Scientist: A histidine sits midway along a helical stretch of this Pseudomonadota integrase, with glutamates toward one end and arginines toward the other. An 89-residue minibinder lays two helices against it.

The target is: MSFHLFEHRRDAHIRRSREYLEEANVARVEHQAAAEHHSALAKMYGERIARIEAEINNALQPPSLVARPLVDESGNDDERPKMESVVTYPARSVRS

The starting binder is: MNRDNLSRRARRRLFRLALRFIEYIGKAESDREARQLAEQFGELYSRLLSPRALGRLAREARRKAEETGNSNFLIAERASLEARERAAA

This is the structural model for those sequences.
Amino acid sequence: MSFHLFEHRRDAHIRRSREYLEEANVARVEHQAAAEHHSALAKMYGERIARIEAEINNALQPPSLVARPLVDESGNDDERPKMESVVTYPARSVRS
Amino acid sequence: MNRDNLSRRARRRLFRLALRFIEYIGKAESDREARQLAEQFGELYSRLLSPRALGRLAREARRKAEETGNSNFLIAERASLEARERAAA
């Protein structure tokens, strides 16, 4: 077996190792970015939960202790789940 | 992490991930939530994508807005353009 054949096999091993290294680096970067996606989503849902909890707590208070709001939300007809603020959280999805 | 140190393969994967984040913005249930996600999207991808890639994301978001009628994708387009400005600075 010639010395040149040994060098070719060593070089092939190095190329495979470099490819594995690149794959690992790409995966790390991809998962780091994905973790930021999920962190952003968790923050959004945390804020949504806090708003819903406040709405539930307000609905459980006796009426004589709570100032009465004028409208739930400006007149949209409707309400799409996308309304941001006021919506009662529906069992019926509505709005804001 | 910095876009100047990223391989071409990594940049392609990050572009696809950015499109997925735009889909999350599209699914937001209020304008407030869409803008909140879009702000995080723009801060992240202004560091990871080139101004040219961010311009492409803005065009894709506009296309999705036109196809779906969902104005959340216009919010995503705006965030992509603002991220492009930050990336070019």

Colleague: Every structure and change in binding here comes from a computational model assessing predicted interfaces; nothing is measured.

Scientist: Could the binder mutation Y24D boost affinity for the target?

Colleague: Yes, predicted binding rises greatly, and this mutant becomes the current lead. The tyrosine, in the binder's first helix, rests against target H37 and L41. Aspartate keeps the L41 contact and hydrogen-bonds to H37, suggesting that a short acceptor suits the histidine, although the pose also shifts.

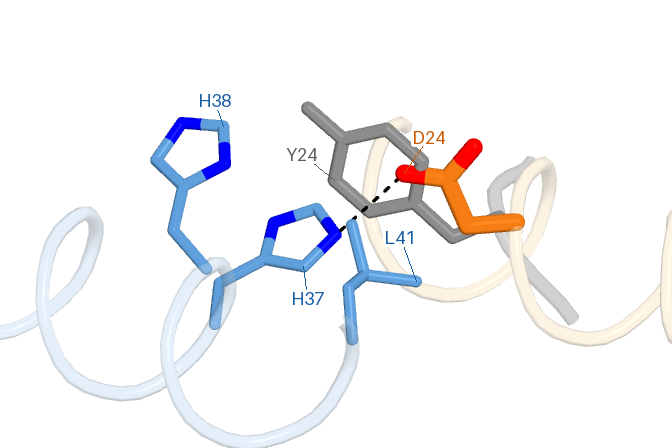
Y24D beside target H37, H38 and L41, with the old side chain gray, the new one orange and target residues blue. Dashes in these pictures mark polar contacts in a single prediction; only those that persist from model to model count as bonds in the text.

Scientist: How would you characterise the impact of L37Q on the bound state?

Colleague: It is predicted to be destabilised, so leucine stays. From the second helix, binder L37 nestles against target A40, L41 and M44. Glutamine hydrogen-bonds to the A40 backbone but loses L41, probably a poor trade on such a nonpolar patch.

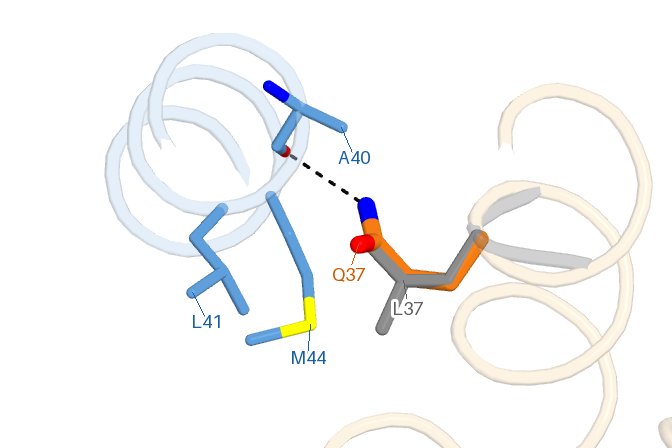
L37Q near target A40, L41 and M44, with the old binder laid onto the new pose.

Scientist: L6A with E29R: good or bad for binding?

Colleague: Neither, really. Predicted binding holds steady, and neither loop mutation is kept. Binder L6 only grazes target V29, so alanine gives up little. Binder E29 loses its salt bridge to target R48, putting like charges together in a shifted pose. The contacts don't explain why that is tolerated.

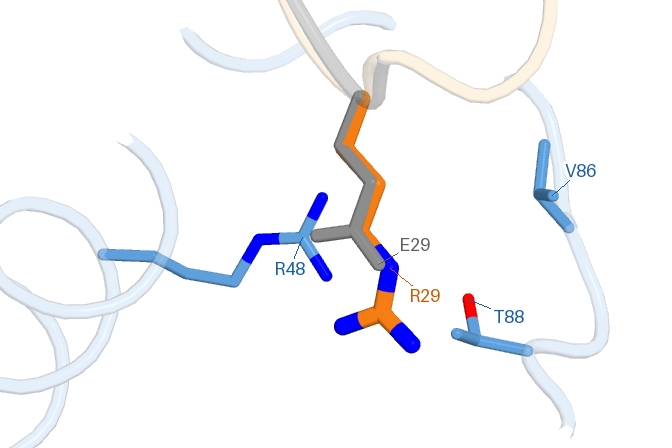
E29R near target R48, V86 and T88, with the old binder laid onto the new pose.

Scientist: How does R13N affect the favourability of binding?

Colleague: It is essentially unaffected in the model, so the current lead stands. This first-helix arginine forms a salt bridge with target E30. Asparagine hydrogen-bonds there instead, so the positive charge seems dispensable.

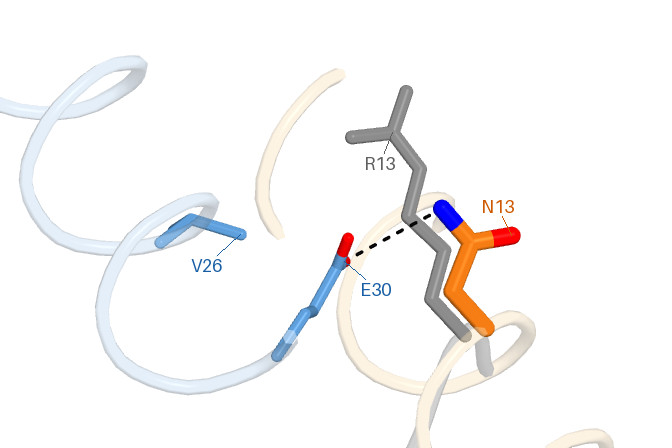
R13N beside target V26 and E30.

Scientist: How does the mutant with F21Y and D24Y compare with the current lead?

Colleague: It falls far short in predicted affinity. Either ring at binder position 21, in the first helix, touches target H37. Tyrosine at 24, however, loses the hydrogen bond to H37, and the pose shifts. Undoing Y24D could account for the drop, though F21Y's share is unknown.

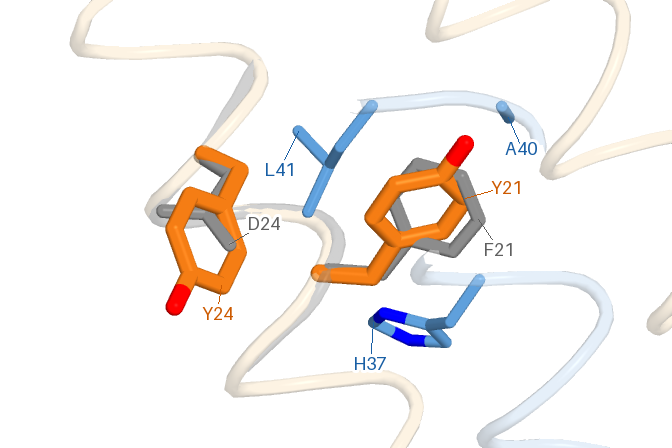
D24Y and F21Y near target H37, A40 and L41, with the old binder laid onto the new pose.

Scientist: Is the mutant with S7I and F21E a poorer binder than the current lead?

Colleague: Yes, far poorer by prediction. Binder S7, in a loop, brushes target E22 and V26, whereas isoleucine finds no lasting partner. Glutamate at 21 adds a hydrogen bond to target H37 as the pose moves. That may not repay losing the ring, but the two mutations can't be separated.

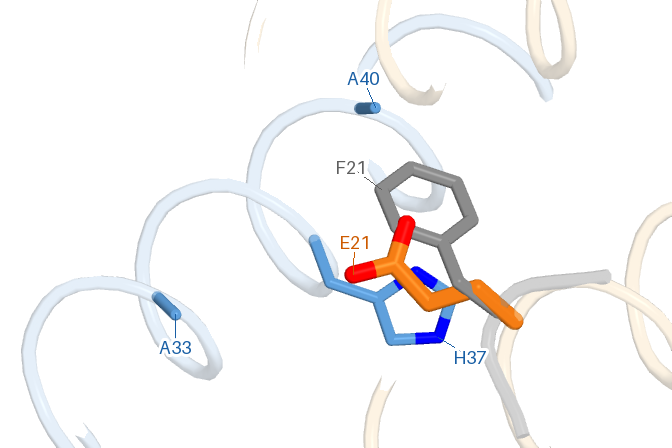
F21E beside target A33, H37 and A40.

Scientist: Could R47K strengthen binding?

Colleague: No, binding is expected to stay level, and arginine remains. Binder R47, in the second helix, forms a salt bridge with target E36, which lysine hardly reaches. That pairing apparently contributes little.

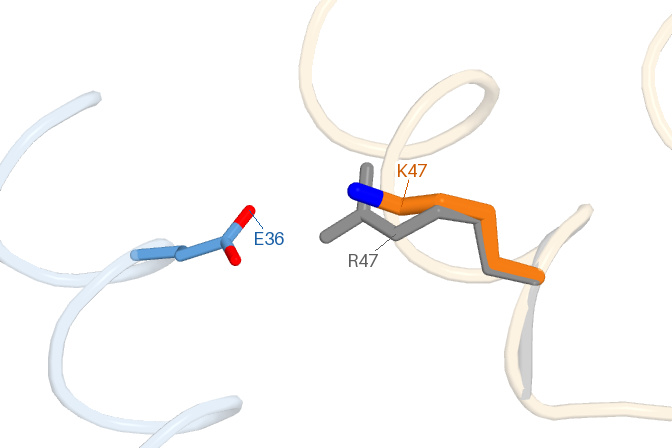
R47K near target E36, with the old binder laid onto the new pose.

Scientist: What does F21W do to the bound state?

Colleague: Its modelled stability is about the same, so phenylalanine stays. Tryptophan still covers target H37 and extends to E36 and A40, while binder M1 and L14 lose contacts with target V29 and E30, respectively. The gains and losses may cancel.

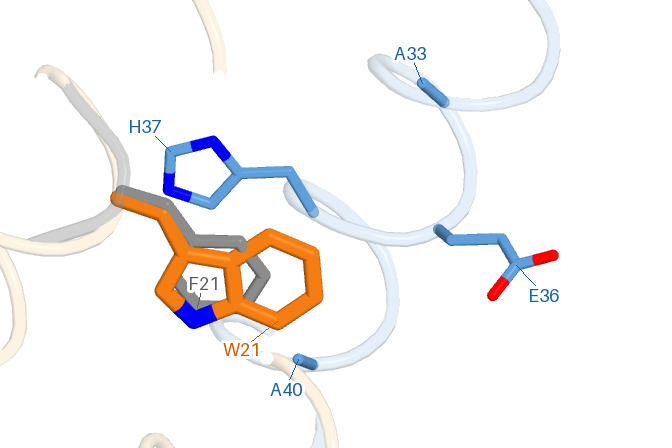
F21W beside target A33, E36, H37 and A40.

Scientist: L37R plus R47Q: good or bad for binding?

Colleague: Bad; predicted binding drops sharply. The model can't place this mutant reliably, so its contacts are unknown. Binder L37 normally meets target A40, L41 and M44, and binder R47 pairs with target E36. Putting a charge into the nonpolar patch is a plausible cause, though it isn't isolated.

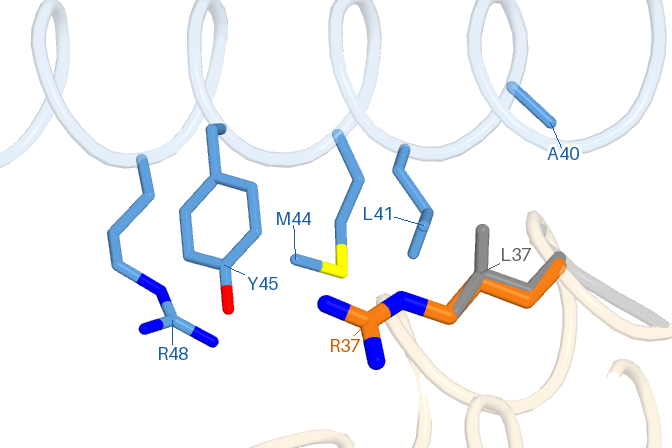
L37R laid onto the earlier design's pose, near target A40, L41, M44, Y45 and R48.

Scientist: How is the favourability of binding affected by E33M?

Colleague: It goes down in the prediction. Binder E33, in the second helix, touches target M44 and forms salt bridges with R48 and R51. Methionine lies against target M44 and E47 but cannot pair with the arginines. New contacts elsewhere, including a bridge from binder E29 to target R51, seem insufficient compensation.

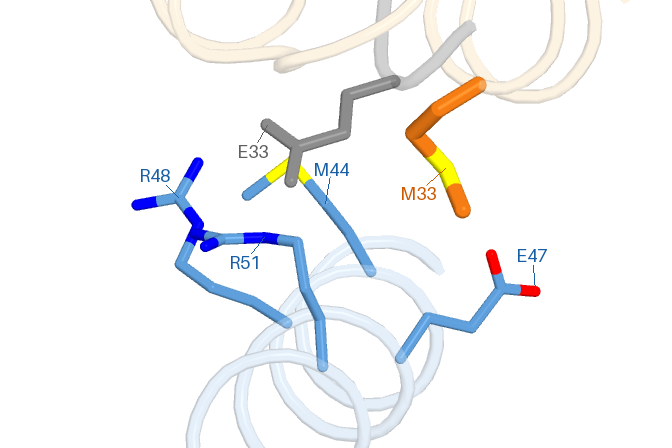
E33M beside target M44, E47, R48 and R51.

Scientist: How does F21Q compare with the current lead in affinity?

Colleague: It is predicted to fall short. Glutamine still touches target H37, but the pose shifts. Since tryptophan is tolerated here, a broad aromatic face probably suits the histidine better than a flexible amide does.

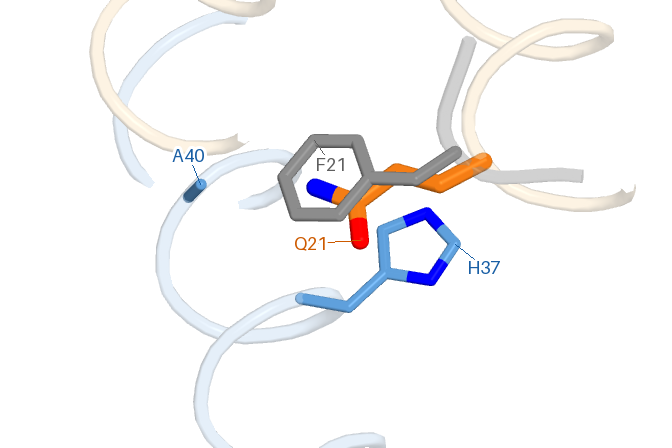
F21Q beside target H37 and A40.

Scientist: Do A10T and R13Y together make a poorer binder?

Colleague: Yes, computed binding weakens. In the first helix, threonine keeps alanine's contact with target V26 and hydrogen-bonds to target E30, while tyrosine touches E30 without arginine's salt bridge. The pose shifts and binder L14 and L17 lose that glutamate, perhaps because the new shapes fit less well.

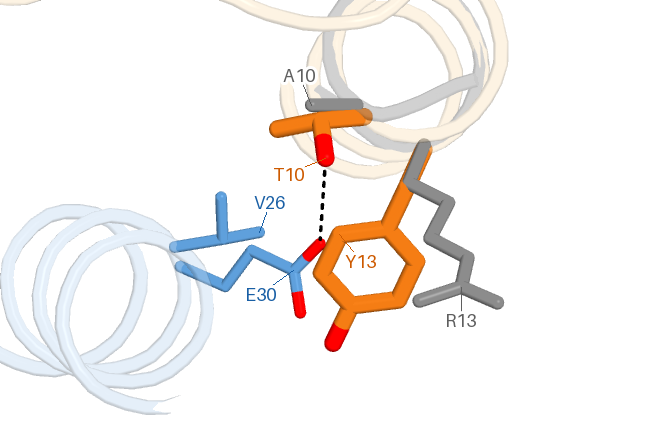
A10T and R13Y near target V26 and E30, with the old binder laid onto the new pose.

Scientist: Could L14E with D24P boost affinity?

Colleague: No, binding is expected to fall. Binder L14, in the first helix, leans on target V29 and E30; glutamate holds neither. Proline only skims target H37 and L41, loses aspartate's hydrogen bond and may distort the helix. The pose shifts, bringing binder F41 to the interface, and either mutation could be responsible.

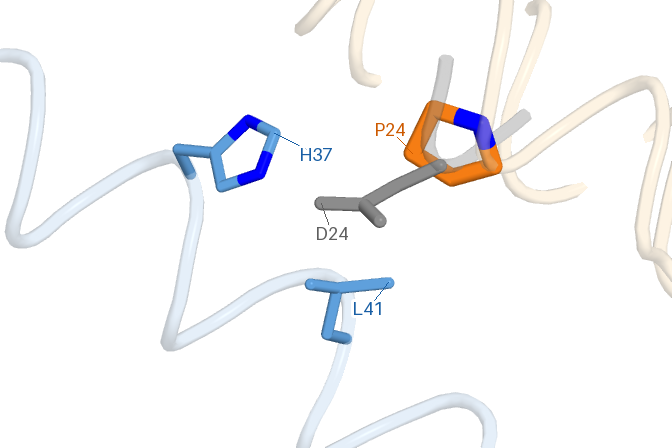
D24P beside target H37 and L41.

Scientist: How would you describe the bound state with F21S and Q36E?

Colleague: Strongly destabilised, by prediction, with no dependable pose to inspect. Serine removes the ring that meets target H37. In the second helix, binder Q36 hydrogen-bonds to target E47, which a glutamate might repel. Both explanations are only inferences.

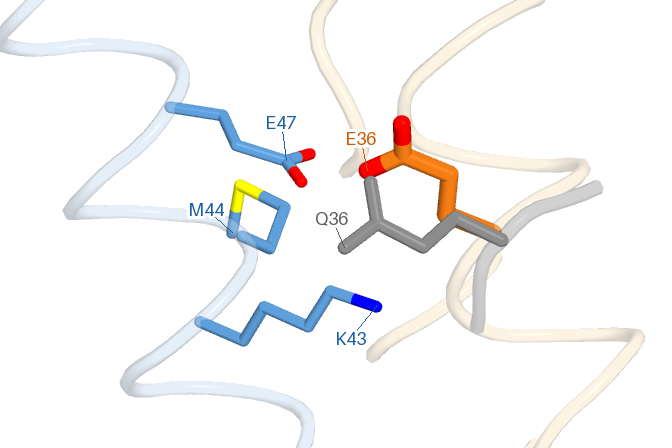
Q36E beside target K43, M44 and E47.

Scientist: R13V with Q40A: good or bad for binding?

Colleague: Good, predicted affinity rises, and both join Y24D in the current lead. Valine gives up the salt bridge but fits against target V26 and E30. Alanine, in the second helix, retains little of glutamine's contact with target A40. Binder S7 gains a hydrogen bond to target E22, and binder R9 a salt bridge to target E19. Smaller side chains may let the helices settle better, but neither mutation earns the credit alone.

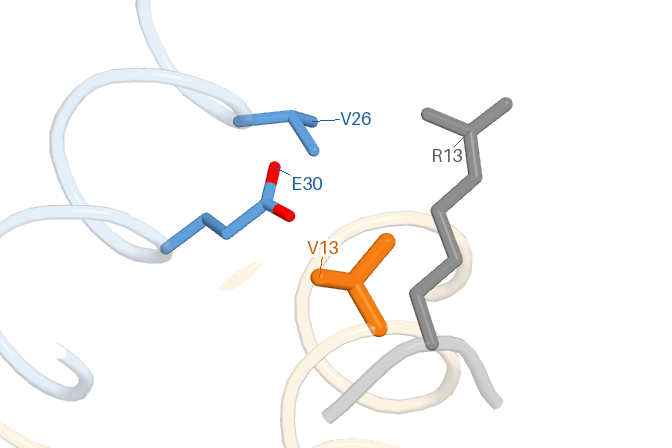
R13V beside target V26 and E30.

Scientist: How do F21H and Q36R affect the favourability of binding?

Colleague: It declines in the model. Histidine still meets target H37, and binder position 36 exchanges contact with target M44 for a salt bridge to E47. Those contacts don't explain the decline, though a smaller, more polar ring at 21 may contribute.

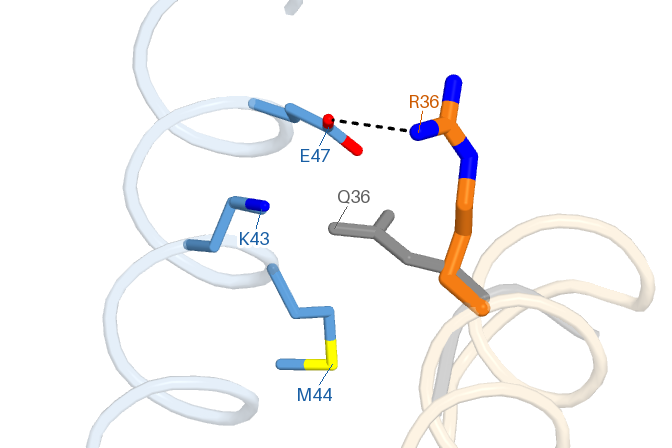
Q36R beside target K43, M44 and E47.

Scientist: How does the mutant with L6D and D24E compare with the current lead?

Colleague: Its predicted affinity is far lower. Binder position 6 leaves target V29 and brings a negative charge close to target E22. Glutamate at 24 still touches target L41 but loses the hydrogen bond to H37. Its extra length may spoil the geometry, though repulsion at position 6 could also matter.

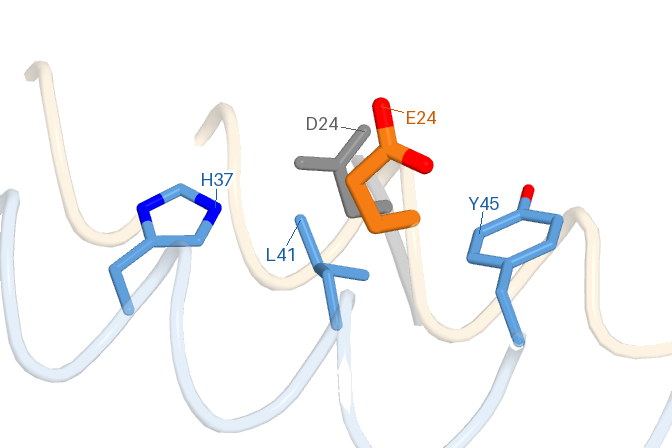
D24E beside target H37, L41 and Y45.

Scientist: Is the mutant with L17R and R20I a poorer binder than the current lead?

Colleague: No, it is predicted to bind better, and both first-helix mutations are kept. Binder L17 touches target E30; arginine keeps that contact, reaches target A34 and hydrogen-bonds to H37. Position 20 only grazes H37 either way. The new arginine contacts may help, but so might removing the neighbouring positive charge at 20.

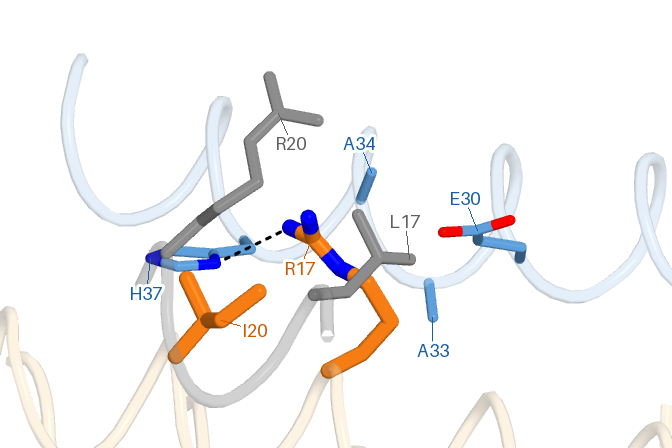
L17R and R20I beside target E30, A33, A34 and H37.

Scientist: Which design comes out best overall?

Colleague: That one, carrying R13V, L17R, R20I, Y24D and Q40A. It is predicted to bind far better than the start, with a confidently modelled interface.

Its sequence is: MNRDNLSRRARRVLFRRALIFIEDIGKAESDREARQLAEAFGELYSRLLSPRALGRLAREARRKAEETGNSNFLIAERASLEARERAAA

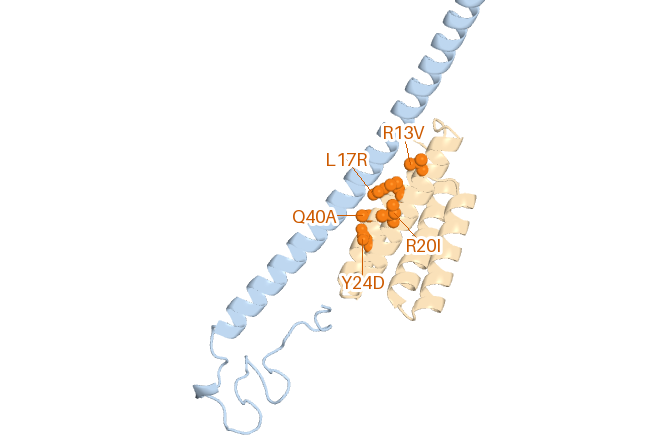
The whole final complex, with the target pale blue, the binder pale orange and side chains that differ from the start as orange spheres.

Scientist: So what does this target want from a binder?

Colleague: The predictions favour surrounding target H37 with a short hydrogen-bonding aspartate at binder position 24 and a large aromatic ring at 21, either phenylalanine or tryptophan. Arginine at 17 adds another hydrogen bond there and is favoured together with isoleucine at 20. Further along, the model prefers binder L37 against the target's nonpolar A40, L41 and M44, and binder E33 facing target R48 and R51. Valine at binder position 13 and alanine at 40 are favoured as a pair.

Salt bridges differ in predicted value: those from binder positions 13, 29 and 47 appear expendable, while replacing E33 with methionine costs binding. The predictions argue against polar or charged replacements for binder L37, giving up the hydrophobic ring at 21, and any side chain at 24 that loses the hydrogen bond to target H37.